Interviewer: A tyrosine is the only aromatic residue at this site on pyridoxamine 5'-phosphate oxidase from Gammaproteobacteria. Our binder is a 90-residue minibinder.

The target sequence: MPKRMSISERESFLSEVQVGIVGIDEKKRSPRIVPLWYSFDPNIGITIIVKESSKKLKLLKLAMRFSICVQKATLPYKHVSVQGPIVDIRPCDDLIDLSKMVYRYMGDVAGTEYLNERSPEKSVVLVMKPEKWITADYT

The starting binder: GASADDAALSAEEIRIAIKLVKALDRANMSPAQRKRWRRFLRRLLKRLVKRMKEEGPSDEARELLRLIKGFIESDLTPEERAAIRKYLKS

Predicted structure:
Amino acid sequence: MPKRMSISERESFLSEVQVGIVGIDEKKRSPRIVPLWYSFDPNIGITIIVKESSKKLKLLKLAMRFSICVQKATLPYKHVSVQGPIVDIRPCDDLIDLSKMVYRYMGDVAGTEYLNERSPEKSVVLVMKPEKWITADYT
Amino acid sequence: GASADDAALSAEEIRIAIKLVKALDRANMSPAQRKRWRRFLRRLLKRLVKRMKEEGPSDEARELLRLIKGFIESDLTPEERAAIRKYLKS
Repeated sequence: MPKRMSISERESFLSEVQVGIVGIDEKKRSPRIVPLWYSFDPNIGITIIVKESSKKLKLLKLAMRFSICVQKATLPYKHVSVQGPIVDIRPCDDLIDLSKMVYRYMGDVAGTEYLNERSPEKSVVLVMKPEKWITADYT
Repeated sequence: GASADDAALSAEEIRIAIKLVKALDRANMSPAQRKRWRRFLRRLLKRLVKRMKEEGPSDEARELLRLIKGFIESDLTPEERAAIRKYLKS
């Protein structure tokens, strides 16, 4: 039987650099499931960045909530799933929001190449306030 | 809406910008990519000078100023060059 994580354990796990699997409600269809970069701060919540023109953004604005699941894909397995309301939607700042996220996931060299090659398409930041947690630690 | 692009840089923005410019200095990039970053860094320079004028220089602000100067090099305007000289003086 897996163990439930304490508050500090689940927050520590979310703070590791891992791809989040985001679930977005899609009325009259199964939820859209999409891998995204995210960041977590216990005083702010869970932050994601999506392109302004994306279907993801349209669905997120309609739902005003999302779920995210983060997992350790090697033994022993762990996962954290958390859902809640979107509490902030704002234009993505290339310096504060985008560069910070890119460097978090890709590091300096690959991150800079990503920033150099990306389209100038505008992005949007969304912040979710964690409301309900489901955790498992199979250690 | 109103101009985050015109606001003085915060201390957090300075720290992030230092990391970014150091990474840009290590990167291979085309002339077009470099020109695009120079335009971004000129806007950042205006915001940095505004912060230094409003709150005084700091070690981190001076470090960012040196990094921007090095990245833009000879493309600096006389006005930009004068501002950089003013705030890099000890």

How do they meet?

Designer: None of these binders has been made or assayed, so every structure and outcome here is computed. That tyrosine, the target's Tyr103, lies against Leu20 and Ala23 in the binder's first helix. The target's Leu95 is surrounded by binder Glu13, Ile16, Ala17 and Phe40. Binder Glu12 and Arg26 form salt bridges with target Lys100 and Asp108, respectively. From the binder's second helix, Gln33, Arg36 and Trp37 hydrogen-bond to target Asn116.

Interviewer: Each design is compared with the parent sequence, the best one so far. What do the binder substitutions L24E and R26T do?

Designer: The design is predicted to bind worse, with no reliable placement on the target. In the parent, loop residue Leu24 grazes target Thr112 and Asn116, while Arg26 pairs with Asp108. Threonine cannot supply that positive charge, which may matter, but the two effects cannot be separated.

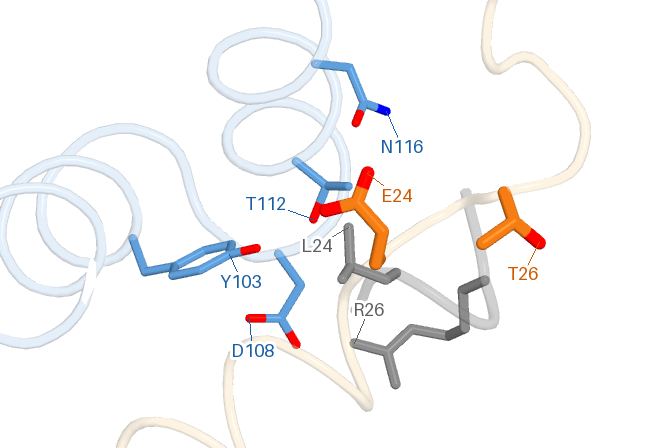
L24E and R26T laid onto the parent's pose near target Asp108, Thr112 and Asn116, with old side chains gray, new ones orange and target residues blue. Throughout, dashed lines are the polar contacts of just the one model drawn; the discussion ignores those that don't recur across predictions.

Interviewer: What about L20T, in the first helix?

Designer: It is predicted to bind far better, and becomes the parent sequence. Leucine rested against target Tyr103. Threonine instead sits against Leu95 and Ser99, hydrogen-bonding to Ser99 and the Leu95 backbone. The binder shifts: its Glu13, Ile16 and Ala17 leave Leu95, its Ala23 meets Thr112, and the backbones of Ala23 and Asp25 bond to Asn116. A small side chain with a hydroxyl seems to suit this partly polar surface.

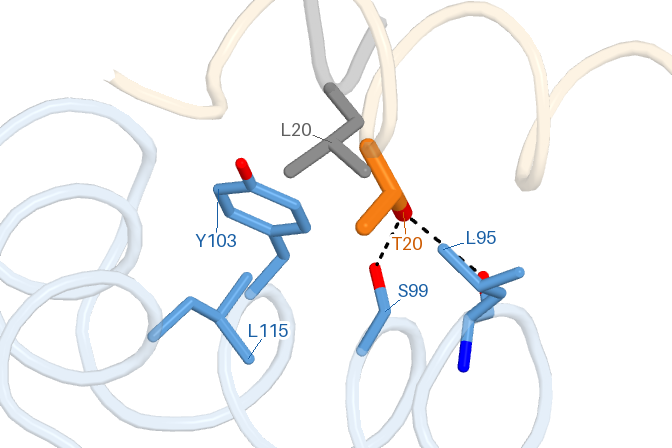
L20T beside target Leu95, Ser99 and Tyr103.

Interviewer: And G1S, at the binder's tip?

Designer: Predicted binding is essentially unchanged, so the parent stays. Glycine only brushed target Asp88, and serine finds no lasting partner.

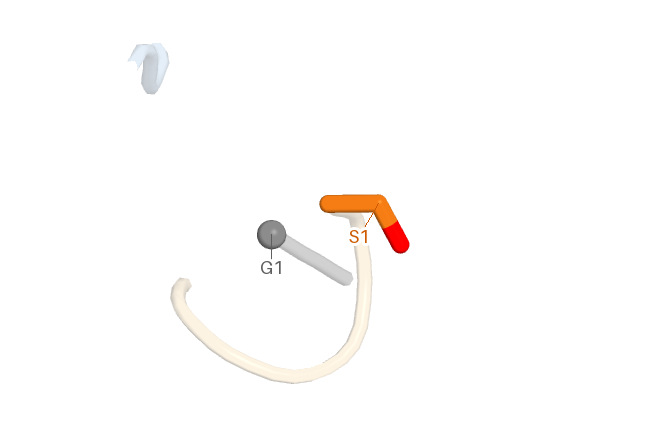
G1S, with no target residue close enough to be drawn.

Interviewer: How do D5N, L24E and R47E fare together?

Designer: They are predicted to destabilize the complex greatly, and the binder's position becomes uncertain. All three original residues made only glancing contacts: Asp5 with target Pro91, Leu24 with Leu95 and Asn116, and Arg47 with Asp93 and Ile96. Reversing the charge near Asp93 could cause repulsion, though L24E is also suspect.

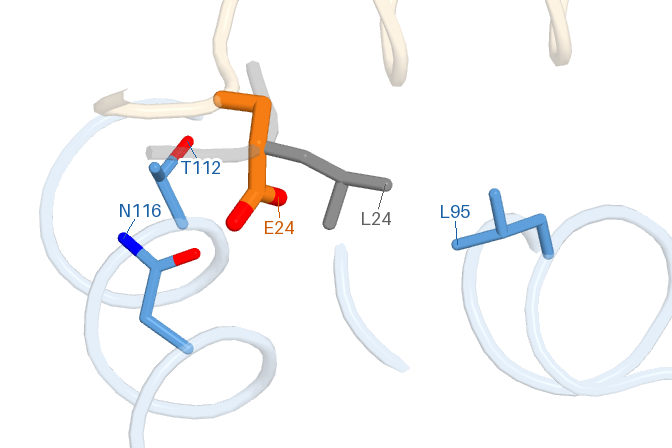
L24E near target Leu95, Thr112 and Asn116.

Interviewer: What happens with A23H and F40L?

Designer: The pair is computed to be strongly unfavorable. Histidine keeps alanine's contact with target Thr112 and its backbone bond to Asn116. In the second helix, Phe40 covered target Asp93, Asp94 and Leu95, whereas leucine misses Asp93. Losing the broad ring is a plausible cost, but histidine may contribute.

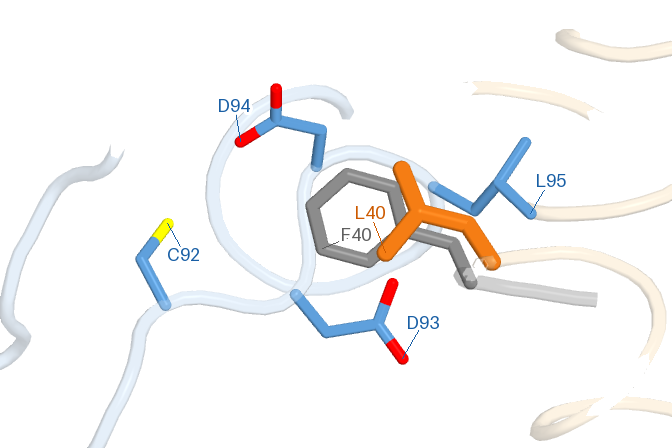
F40L beside target Asp93, Asp94 and Leu95.

Interviewer: And L24T with L41I?

Designer: These are expected to reduce affinity. Thr24 still skims target Asn116 but loses leucine's light touch on Leu95. Ile41 meets Leu95 as Leu41 did, while binder Leu44 loses it. New contacts elsewhere, including binder Arg36 against target Lys122, apparently fail to compensate.

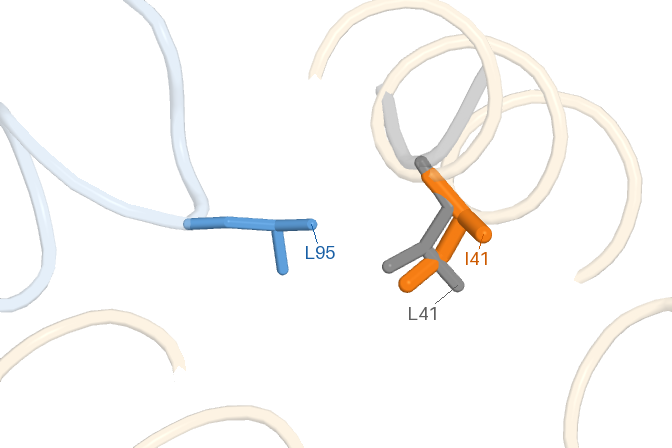
L41I beside target Leu95.

Interviewer: What does L24H do alone?

Designer: It is predicted to bind much worse. Where leucine hardly reached the target, histidine lies against Thr112, Leu115 and Asn116, hydrogen-bonding to Asn116 and the Thr112 backbone. However, the backbones of binder Ala23 and Asp25 lose their bonds to Asn116, and Trp37 leaves target Asp94. The new contacts seem to displace more useful ones.

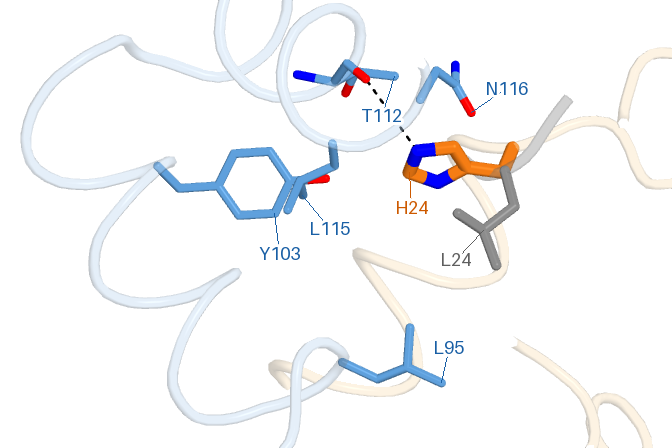
L24H among target Thr112, Leu115 and Asn116.

Interviewer: How about A23N, in the first helix?

Designer: It is computed to be about neutral, and is not kept. Asparagine preserves the contact with target Thr112 and the backbone bond to Asn116, and adds a hydrogen bond to Tyr103. That bond may only repay the cost of taking the amide away from water.

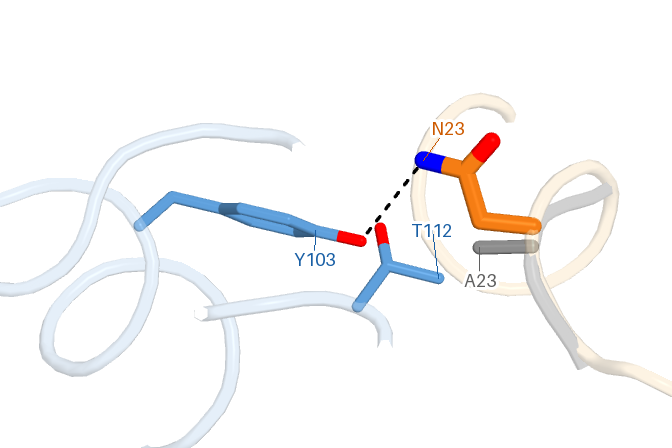
A23N beside target Tyr103 and Thr112.

Interviewer: And K19P?

Designer: That substitution is expected to reduce affinity sharply, and no dependable binding arrangement emerges. Lys19 lay against target Tyr103 and formed a salt bridge with Asp108. Proline removes the charge and lacks the backbone hydrogen a helix needs, so it probably disturbs both the contact and the helix carrying it.

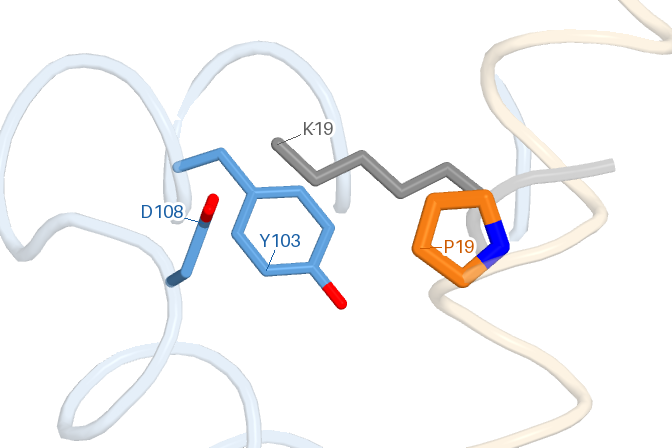
K19P near target Tyr103 and Asp108.

Interviewer: What follows from F40I?

Designer: The design is predicted to bind far worse. Of the target's Asp93, Asp94 and Leu95, all covered by phenylalanine, isoleucine reaches only Asp94. Binder Ala17 and Val21 move onto Leu95 while Leu41 leaves it, and Thr20 trades its bond to the Leu95 backbone for one to Tyr103. As a lone substitution, this supports the idea that a flat ring fits here better than a branched chain.

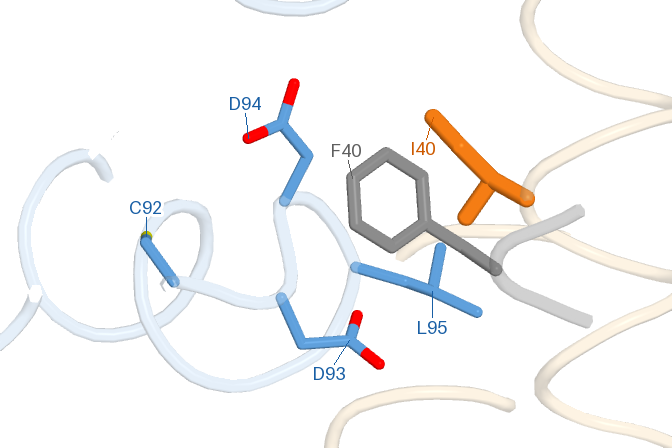
F40I beside target Asp93, Asp94 and Leu95.

Interviewer: What about S3G, K19R and T20I?

Designer: Together they are predicted to destabilize the complex severely. Position 3 has no steady partner either way, and Arg19 keeps lysine's contacts with target Tyr103 and Asp108. Ile20, lacking a hydroxyl, gives up the bonds to Ser99 and Leu95 and leans on Tyr103. The binder shifts, losing bonds to Asn116 and bringing its Glu13 near the like-charged target Asp93. T20I is the likeliest cause, though it is not isolated.

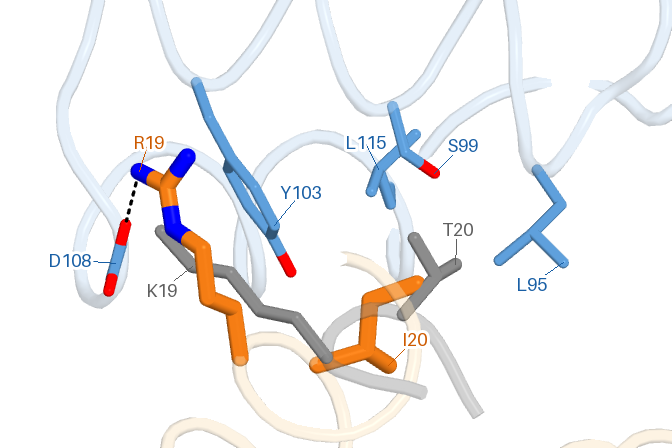
T20I and K19R near target Leu95, Ser99, Tyr103 and Asp108.

Interviewer: And D5S?

Designer: Expected affinity stays about the same, and the parent stands. This loop position merely exchanges a faint contact with target Pro91 for one with Arg90.

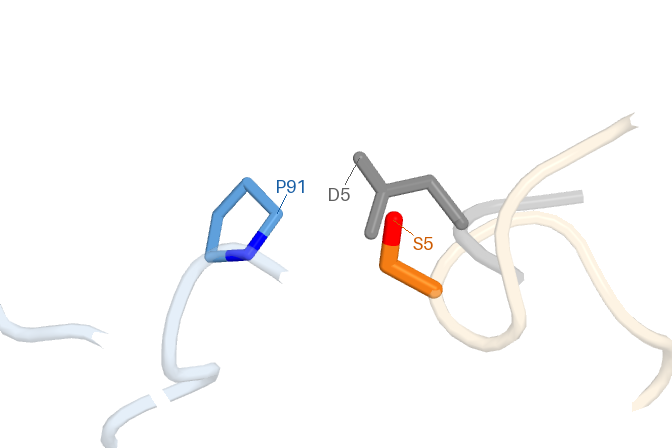
D5S near target Pro91.

Interviewer: What do F40Y, L41I and L44A do in the second helix?

Designer: They are predicted to stabilize the complex, and all three enter the parent sequence. Tyr40 keeps a ring over target Asp93 and Asp94 but leaves Leu95. Ile41 and Ala44 only graze Leu95, which both leucines contacted, and position 44 loses Ile96. Binder Ala17 now meets Leu95, Lys19 settles against Asp108, and Thr20 bonds to Tyr103 instead of the Leu95 backbone. The backbone bonds from Ala23 and Asp25 to Asn116 disappear. Less bulk may let the helices seat differently, but the contacts do not clearly explain the gain.

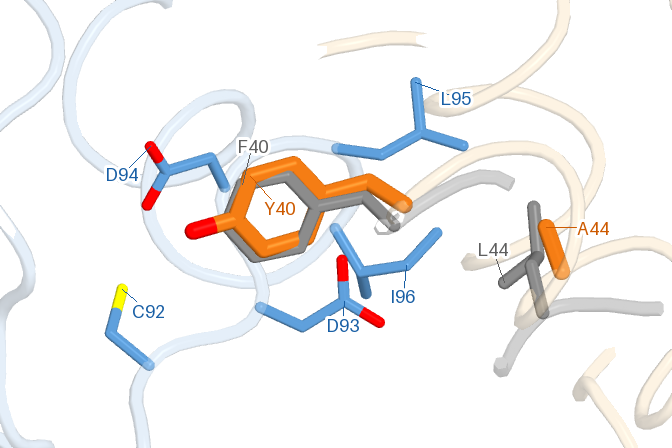
F40Y and L44A near target Asp93, Asp94, Leu95 and Ile96.

Interviewer: How does that parent take A23Y and Y40R?

Designer: The combination is computed to be highly unfavorable. Tyr23 keeps alanine's contact with target Thr112 and adds Glu113. Arg40 forms a salt bridge with Asp94 but no longer covers Asp93, and binder Gln33 loses its bond to the target's Arg118 backbone. The new charge pair seems unable to offset the missing ring, the bulk at 23, or both.

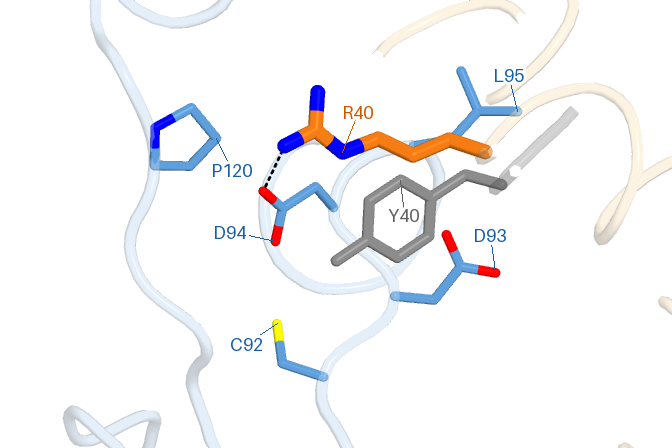
Y40R beside target Asp93 and Asp94.

Interviewer: And E13D with K19R?

Designer: Predicted binding hardly changes, so neither is kept. Both preserve charge and partners: Asp13 still touches target Ile96, and Arg19 still meets Tyr103 and pairs with Asp108. Nearby gains and losses appear to balance.

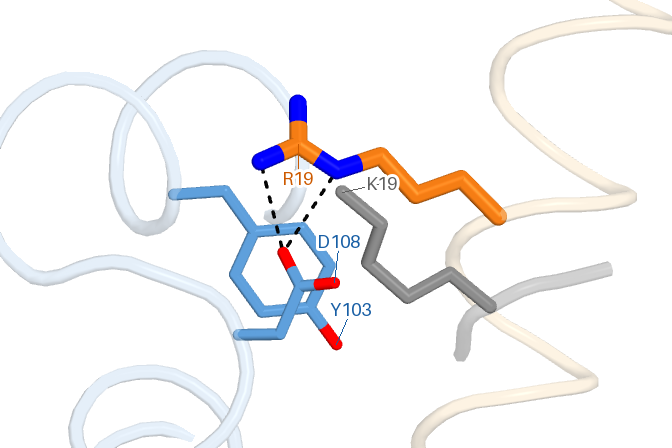
K19R beside target Tyr103 and Asp108.

Interviewer: What about V21R, Y40R and A44G?

Designer: This design is predicted to bind far worse and has no trustworthy docked position. Val21 and Ala44 lightly touched target Leu95, and Tyr40 covered Asp93 and Asp94. Placing a charge beside a leucine, removing the ring and loosening a helix with glycine could each do harm.

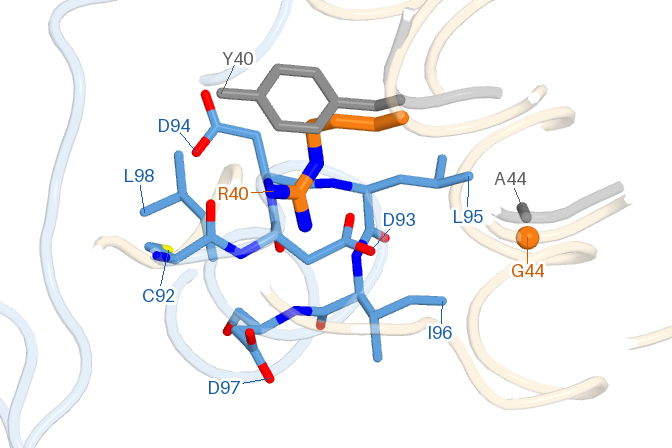
Y40R and A44G laid onto the parent's pose near target Asp93, Asp94 and Leu95.

Interviewer: And A23N with M29L?

Designer: The pair is expected to enhance affinity, and is carried forward. Asn23 keeps the contact with target Thr112 and regains the backbone bond to Asn116, as does binder Asp25. In the loop, Met29 had no steady partner, but Leu29 rests against Asn116. Binder Arg36 gains a bond to the target's Glu121 backbone, while Arg47 loses a salt bridge with Asp93. A firmer hold around Asn116 may explain the gain. A23N alone was neutral in an earlier parent, so the credit cannot be assigned.

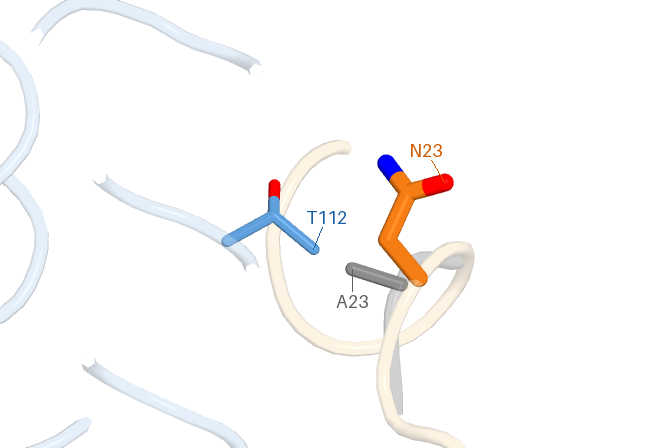
A23N beside target Thr112.

Interviewer: What does K19R do by itself?

Designer: It is computed to be roughly neutral, and lysine stays. Arginine retains the contact with target Tyr103 and the salt bridge to Asp108. Binder Thr20 swaps its bonds to Tyr103 for one to the Leu95 backbone. Either positive side chain seems to serve.

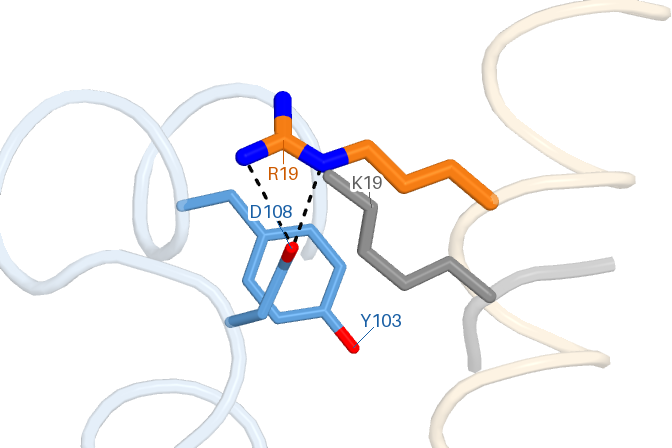
K19R near target Tyr103 and Asp108.

Interviewer: And N23A with Y40F?

Designer: These reversions are predicted to destabilize the complex. Phe40 covers target Asp93 and Asp94 just as tyrosine does. Ala23 still touches Thr112 but loses its backbone bond to Asn116, and binder Asp25, Leu29 and Gln33 also lose interactions there, although Ala27 gains one. That points toward the region around position 23, without excluding a role for tyrosine's hydroxyl.

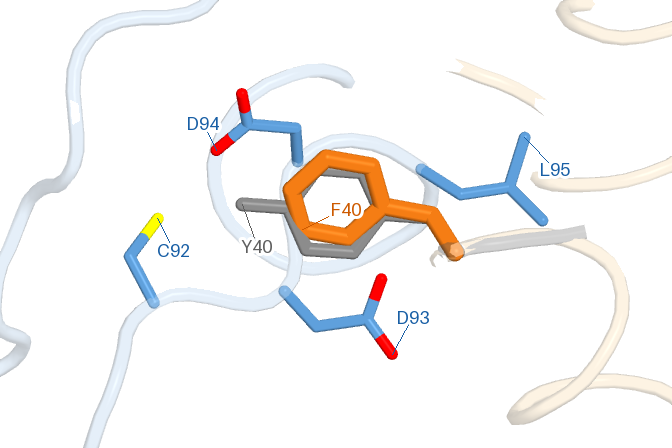
Y40F beside target Asp93 and Asp94.

Interviewer: Which design is best overall?

Designer: The one carrying L20T, A23N, M29L, F40Y, L41I and L44A. It is predicted to bind far better than the starting binder, with a confidently modelled interface.

Its sequence: GASADDAALSAEEIRIAIKTVKNLDRANLSPAQRKRWRRYIRRALKRLVKRMKEEGPSDEARELLRLIKGFIESDLTPEERAAIRKYLKS

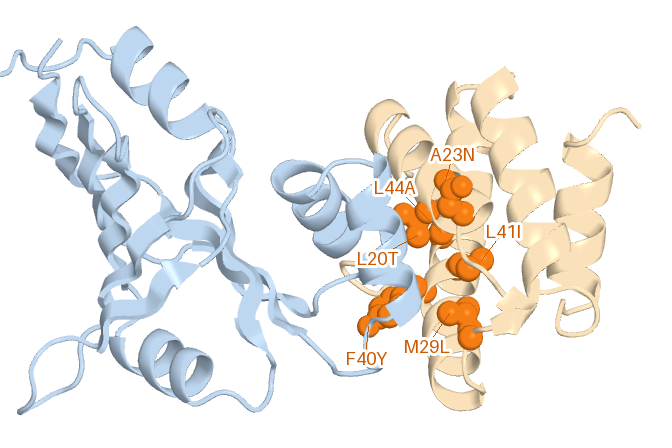
The whole final complex, with the target pale blue, the binder pale orange and side chains that differ from the start as orange spheres.

Interviewer: So what does this target want from a binder?

Designer: The predictions most clearly favor threonine at binder position 20, small and able to hydrogen-bond near target Ser99 and Tyr103. They favor an aromatic ring at 40 over Asp93 and Asp94, and lysine or arginine at 19 opposite Asp108. In the best model, binder Ala17, Thr20, Val21 and Trp37 enclose target Leu95, and Glu12 pairs with Lys100. Target Asn116 is held by the backbones of Asn23 and Asp25, along with Leu29 and Gln33. Asn23 with Leu29 is favored as a pair, and Ile41 and Ala44 only as a set with Tyr40.

The predictions argue against proline at 19, a branched chain at 40 and replacing Leu24, especially with histidine. Arginine at 40, isoleucine at 20 and large rings at 23 also look unfavorable, though only in combinations. The substitutions at 1 and 5 offer nothing. Above all, the predictions favor side chains that fit without displacing their neighbors, since an added hydrogen bond or salt bridge does not by itself ensure better predicted binding.